Student: The target is UPF0235 protein Pla100_00900 from Pirellulaceae: MSDVSFLSSYGPDAVLKVHATPGAKRESVGGVHDGALRVCVTAPADKGRANEAIIKAIAKSLCLKPRQIELTSGLTSRRKAFRIVDAPSDLSERLSQLLNPKP

The starting nanobody, numbered sequentially, is: QVQLVESGGGLVQAGGSLRLSCAASGFLSNVVYWAWYRQAPGKEREWVAAISVKTGTTRYADSVKGRFTISRDNAKNTVYLQMNSLKPEDTAVYYCNVERHTDDWDPEQYWGQGTQVTVSA

Folding the sequences together gives this model.
Amino acid sequence: MSDVSFLSSYGPDAVLKVHATPGAKRESVGGVHDGALRVCVTAPADKGRANEAIIKAIAKSLCLKPRQIELTSGLTSRRKAFRIVDAPSDLSERLSQLLNPKP
Amino acid sequence: QVQLVESGGGLVQAGGSLRLSCAASGFLSNVVYWAWYRQAPGKEREWVAAISVKTGTTRYADSVKGRFTISRDNAKNTVYLQMNSLKPEDTAVYYCNVERHTDDWDPEQYWGQGTQVTVSA
């Protein structure tokens, strides 16, 4: 059974570890890098723009509202943590499908 | 280092009210959340309420919704928990928690020493 070590529970919330690549050629969410969810965005490494783009990319990929997602660590680092407020009970399953899509 | 000090606990009859305070001493920056947790004898520590520093949004465990209110005094670096309509099952040690942003995966967590709340039938 898959165990997504970069996703943890925190009361009604979840915390998601992300390895971010700003300024990428294309946006992508998926894969694991250094034990974290790999997220690439085209937005430049400008404090507000890259982080905002990462939140939107995560929200789109996991079918969440962007306002559920708050940066809690790694403001200026590629190694970031995001809190997912009121995380759905199937979040782990959504993440597993993202990492291992079925035909 | 930051020290969190809870106060306002005590003994109260069911249906009563208490107001807990948590004050930070020392330098405190980059706080993302203030929270209250509680731990009853023989149970694991459970989350009670939280307030986001950035948005001011408050959230509560289902067991306390409508009875407890978390609030924050920005000028005093202090958070409060107003506890109304207290029940014997609210009896626990209440802990203040601060989560601080870091420039890596893991935010820093700070905990107070706790304040006892006892609700008698």

Tutor: All structures and outcomes here come from computation, not from experiment.

Student: The first design makes Y33->W and P107->V in the binder. Y33 hydrogen-bonds to target E70 and lies against R83, while P107 rests on target S73. How does it fare?

Tutor: It ranks far below the start, which remains the running best. No reliable binding pose emerges, and neither substitution can be blamed alone.

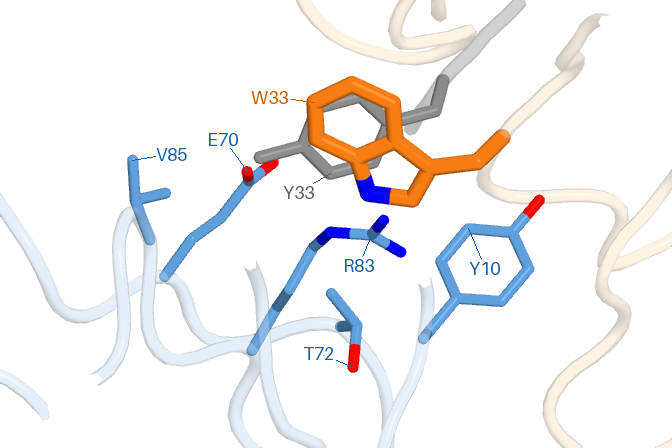
Y33->W near target E70 and R83, with the old side chain gray, the new one orange and target residues blue. Throughout, dashed lines are the polar contacts of just the one model drawn; the discussion ignores those that don't recur across predictions.

Student: What about T57->R, at a CDR2 position with no lasting target contact?

Tutor: The ranking hardly moves. The arginine only grazes target V85, probably too little to matter.

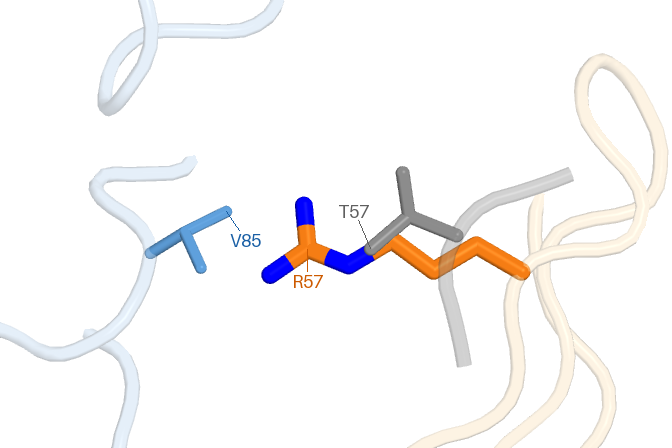
T57->R beside target V85.

Student: In CDR3, D106 forms a salt bridge with target K17. And D106->W?

Tutor: It comes out about level, so D106 stays. The tryptophan covers target F6, L7, S8, V15 and K17, and this nonpolar contact may offset the lost charge pair.

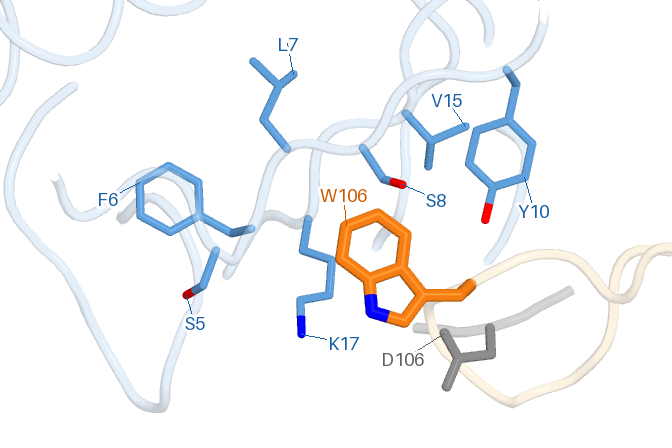
D106->W with target F6, L7, V15 and K17.

Student: D104 forms a salt bridge with target R79, and its backbone hydrogen-bonds to S73. What does D104->L do?

Tutor: Again, little changes in rank. Leucine keeps the backbone bond but loses R79, suggesting that this salt bridge is dispensable.

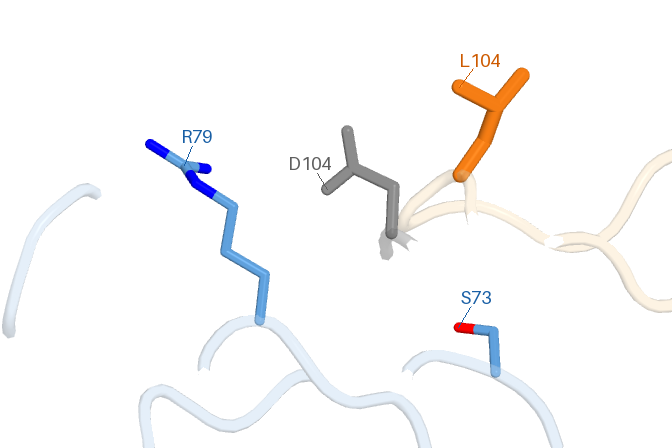
D104->L with target S73 and R79.

Student: Next come V32->I, T102->Y and D106->I. V32 brushes target T72, T102 hydrogen-bonds to S73 and G74, and D106 pairs with K17.

Tutor: Together they are expected to hurt badly. The pose becomes uncertain, so contacts cannot explain why.

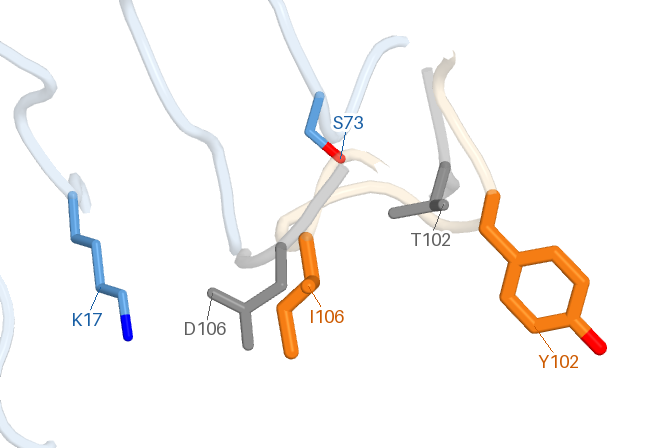
T102->Y and D106->I laid onto the earlier pose, with target K17 and S73.

Student: Suppose D104->L, replacing the partner of target R79, is combined with P107->G, next to target S73?

Tutor: That underperforms in silico, without a dependable pose. Since D104->L alone is neutral, suspicion falls on glycine, which may leave the loop too flexible.

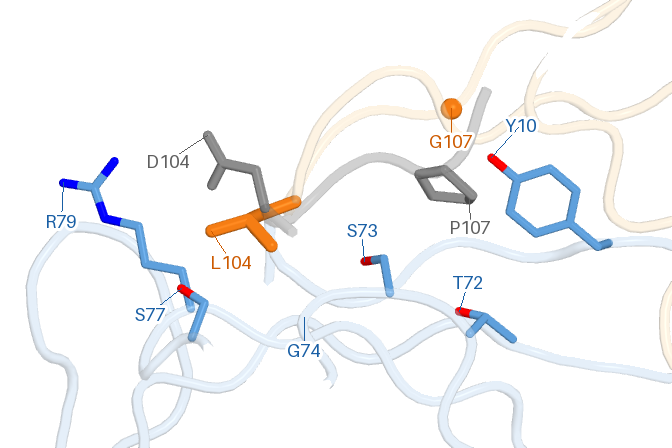
D104->L and P107->G with target S73 and R79.

Student: How about Y33->E, D103->Q and P107->K? Y33 meets target E70 and R83, D103 hydrogen-bonds to T76, and P107 touches S73.

Tutor: This ranks much lower, with no trustworthy pose. A glutamate near target E70 could be repelled, but that is only one possible cause.

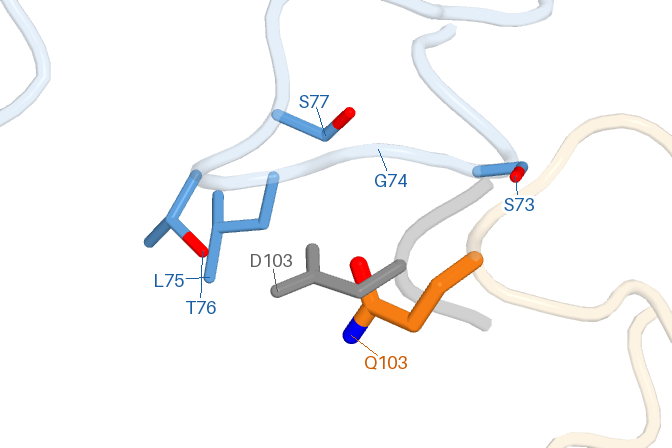
D103->Q near target T76.

Student: R59 forms a salt bridge with target D13 and touches V85. What if R59->P joins D103->G and P107->N, whose original residues contact target T76 and S73?

Tutor: The design falls far behind, and its placement is unresolved. Proline removes a charge and may distort the binder's strand, though its effect isn't isolated.

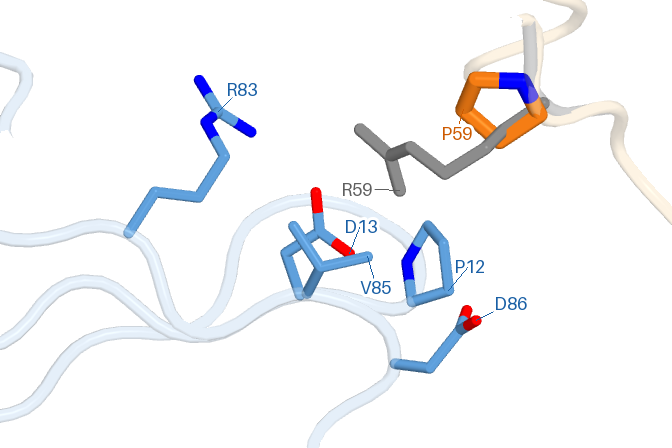
R59->P laid onto the earlier pose, with target D13 and V85.

Student: Now H101->T, W105->E and D106->T. H101 lies along target T72 to L75, W105 contacts K17, A36, R79 and K80, and D106 pairs with K17.

Tutor: They underperform severely, leaving no convincing pose. Removing both rings plausibly strips away much of the contact surface.

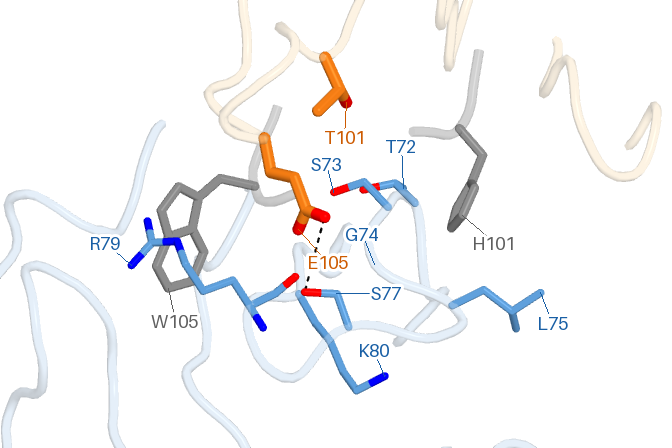
H101->T and W105->E with target T72, L75, R79 and K80.

Student: And R59->K, T102->S and D103->N? The original residues bond to target D13, to S73 and G74, and to T76, respectively.

Tutor: Conservative as they are, the design ranks lower. Its pose is unreliable and offers no explanation.

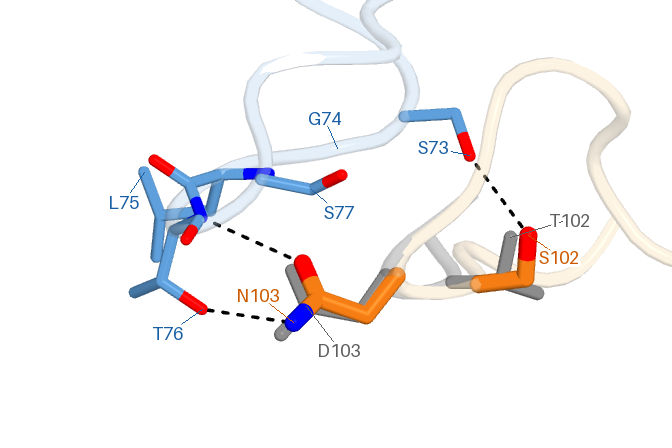
T102->S and D103->N with target S73, G74 and T76.

Student: What happens with W105->N alone, at the residue touching target K17, A36, R79 and K80?

Tutor: It is expected to hurt greatly, and no credible pose remains. Tryptophan's broad ring probably anchors the loop against the long hydrocarbon stems of lysine and arginine, which a small amide cannot cover.

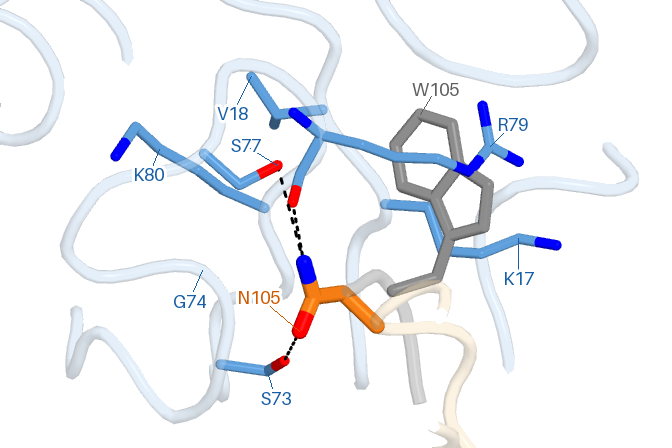
W105->N with target K17, R79 and K80.

Student: Consider K54->I, T55->S and E99->Q. K54 has no persistent contact, T55 skims target E70, and E99 forms a salt bridge with R83.

Tutor: This outperforms the start in silico and becomes the running best. I54 lies against target E70, binder S55 and S52 hydrogen-bond to it, and Q99 hydrogen-bonds to target R83. A closer fit around E70 may outweigh some lost CDR3 hydrogen bonds, but the substitutions share the credit.

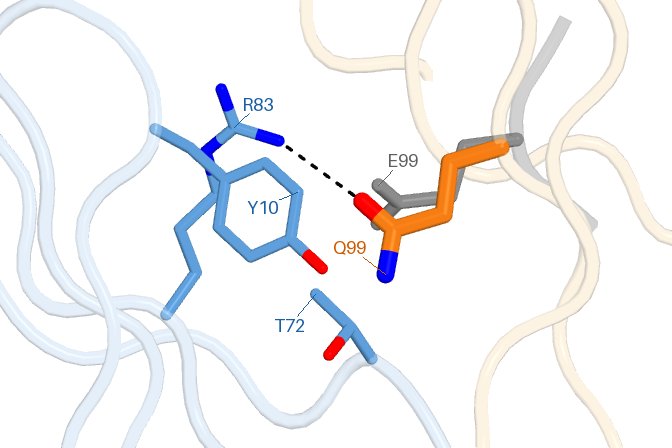
E99->Q with target Y10, T72 and R83.

Student: On that background, what does T57->R do? T57 still lacks a regular partner.

Tutor: It effectively ties and isn't kept. The arginine hydrogen-bonds to the backbone of target R67, apparently too peripheral a contact to help.

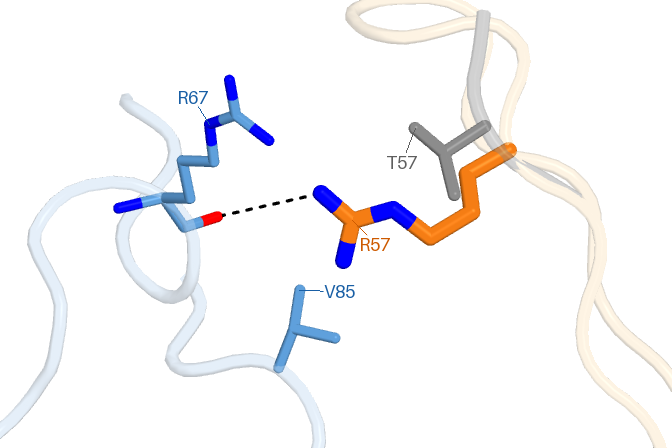
T57->R with target R67 and V85.

Student: Then Y33->W, S52->T and D104->Y? Y33 and S52 hydrogen-bond to target E70, Y33 also touches T72 and R83, and D104 pairs with R79.

Tutor: The rank drops steeply, and the pose is doubtful. Both designs with W33 fare badly, hinting at crowding, but neither tests it alone.

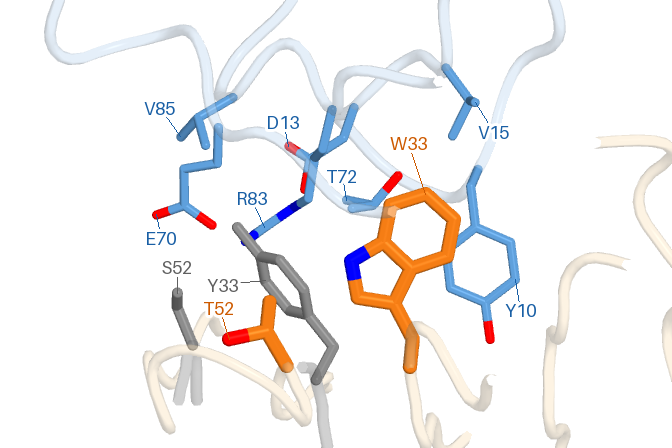
Y33->W and S52->T with target E70, T72 and R83.

Student: What about Y33->H by itself, at that same spot against target E70, T72 and R83?

Tutor: It ranks higher and is the new running best. Histidine keeps only the contact with target R83, and a like-charge encounter between binder R59 and target R83 disappears. The smaller ring may let the neighbors settle more comfortably.

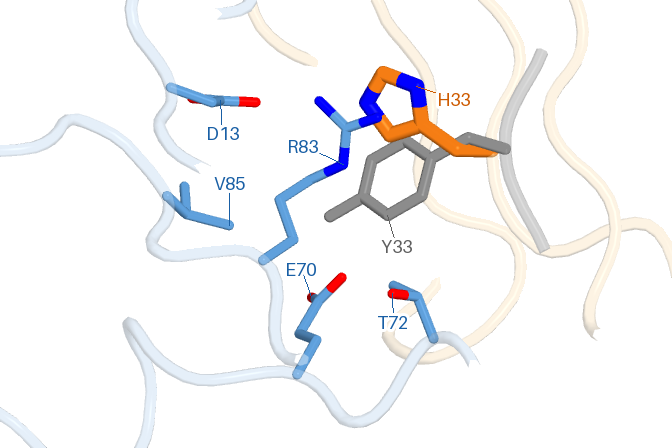
Y33->H with target E70, T72 and R83.

Student: S52 and S55 both hydrogen-bond to target E70. How do S52->R and S55->Y fare?

Tutor: They underperform by a wide margin. R52 gains a salt bridge with target E70 and touches V85, but Y55 finds no partner and binder I54 loses E70. The added bulk probably spoils the close fit.

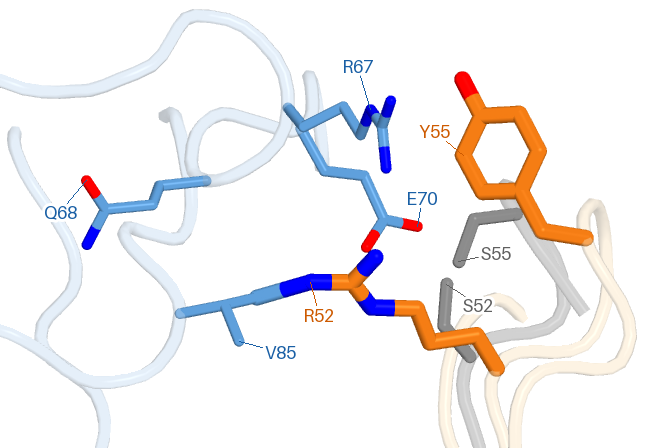
S52->R and S55->Y with target E70 and V85.

Student: Next are H101->F, D103->S and D106->Y. H101 hydrogen-bonds to the backbone of target G74 and L75, D103's backbone bonds to S77, and D106 pairs with K17.

Tutor: That ranks far lower. The pose shifts, putting F101 against target K17 and A81, while S103 and Y106 lack stable contacts. The lost polar bonds may have held the loop in register.

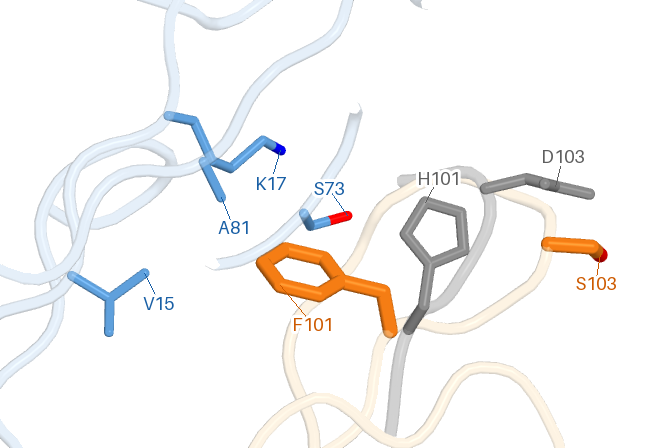
H101->F and D103->S with target K17, S73 and A81, the old binder laid onto the new pose.

Student: And R100->N with P107->L? R100 only brushes target T72 and S73, and P107 now just skims S73.

Tutor: The pair is expected to help and becomes the running best. N100 makes no consistent contact, while L107 nestles against target Y10 and V15. Binder Y37 gains a hydrogen bond to target G11's backbone, though H101 loses its bonds to G74 and L75. Covering the nonpolar patch is a plausible reason, but leucine isn't tested alone.

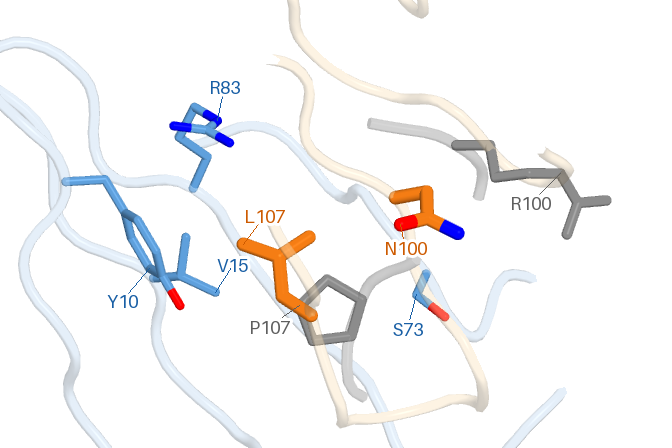
R100->N and P107->L with target Y10, V15 and S73.

Student: What of H33->Y and W105->Y? H33 touches target R83. W105 spans target K17 to H19, D34, A36, R79 and K80, hydrogen-bonding to the backbones of V18 and K80.

Tutor: The design ranks lower. Y33 regains the bond to target E70, but Y105 covers less and lacks those backbone bonds. Either could contribute, since histidine has already outranked tyrosine at 33.

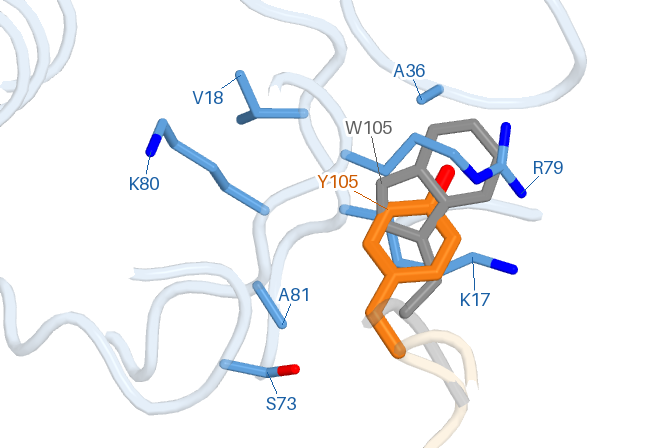
W105->Y with target K17, V18, R79 and K80.

Student: Which design is best overall?

Tutor: The one carrying Y33->H, K54->I, T55->S, E99->Q, R100->N and P107->L. It ranks far above the start, with a confidently predicted interface: QVQLVESGGGLVQAGGSLRLSCAASGFLSNVVHWAWYRQAPGKEREWVAAISVISGTTRYADSVKGRFTISRDNAKNTVYLQMNSLKPEDTAVYYCNVQNHTDDWDLEQYWGQGTQVTVSA

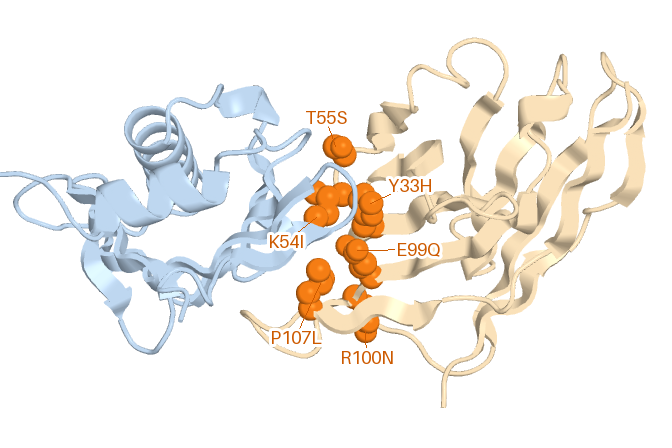
The final complex, target pale blue and binder pale orange, with changed side chains as orange spheres.

Student: So what does this target want from a binder?

Tutor: The predictions favor tryptophan at binder 105, against target K17, R79 and K80, and histidine over tyrosine at 33, beside target R83. With less certainty about each residue, they favor small hydroxyl side chains at 52 and 55 and isoleucine at 54 around target E70, glutamine at 99 toward R83, and leucine at 107 over Y10 and V15.

Binder R59, paired with target D13 and D86, and the stretch from 101 to 104, along target T72 and S73, also carry the modelled interface. Position 57 tolerates arginine, and the salt bridges from 104 and 106 can each be traded for a nonpolar side chain without gain. The predictions argue against shrinking W105, adding bulk around target E70, or putting glycine at 107.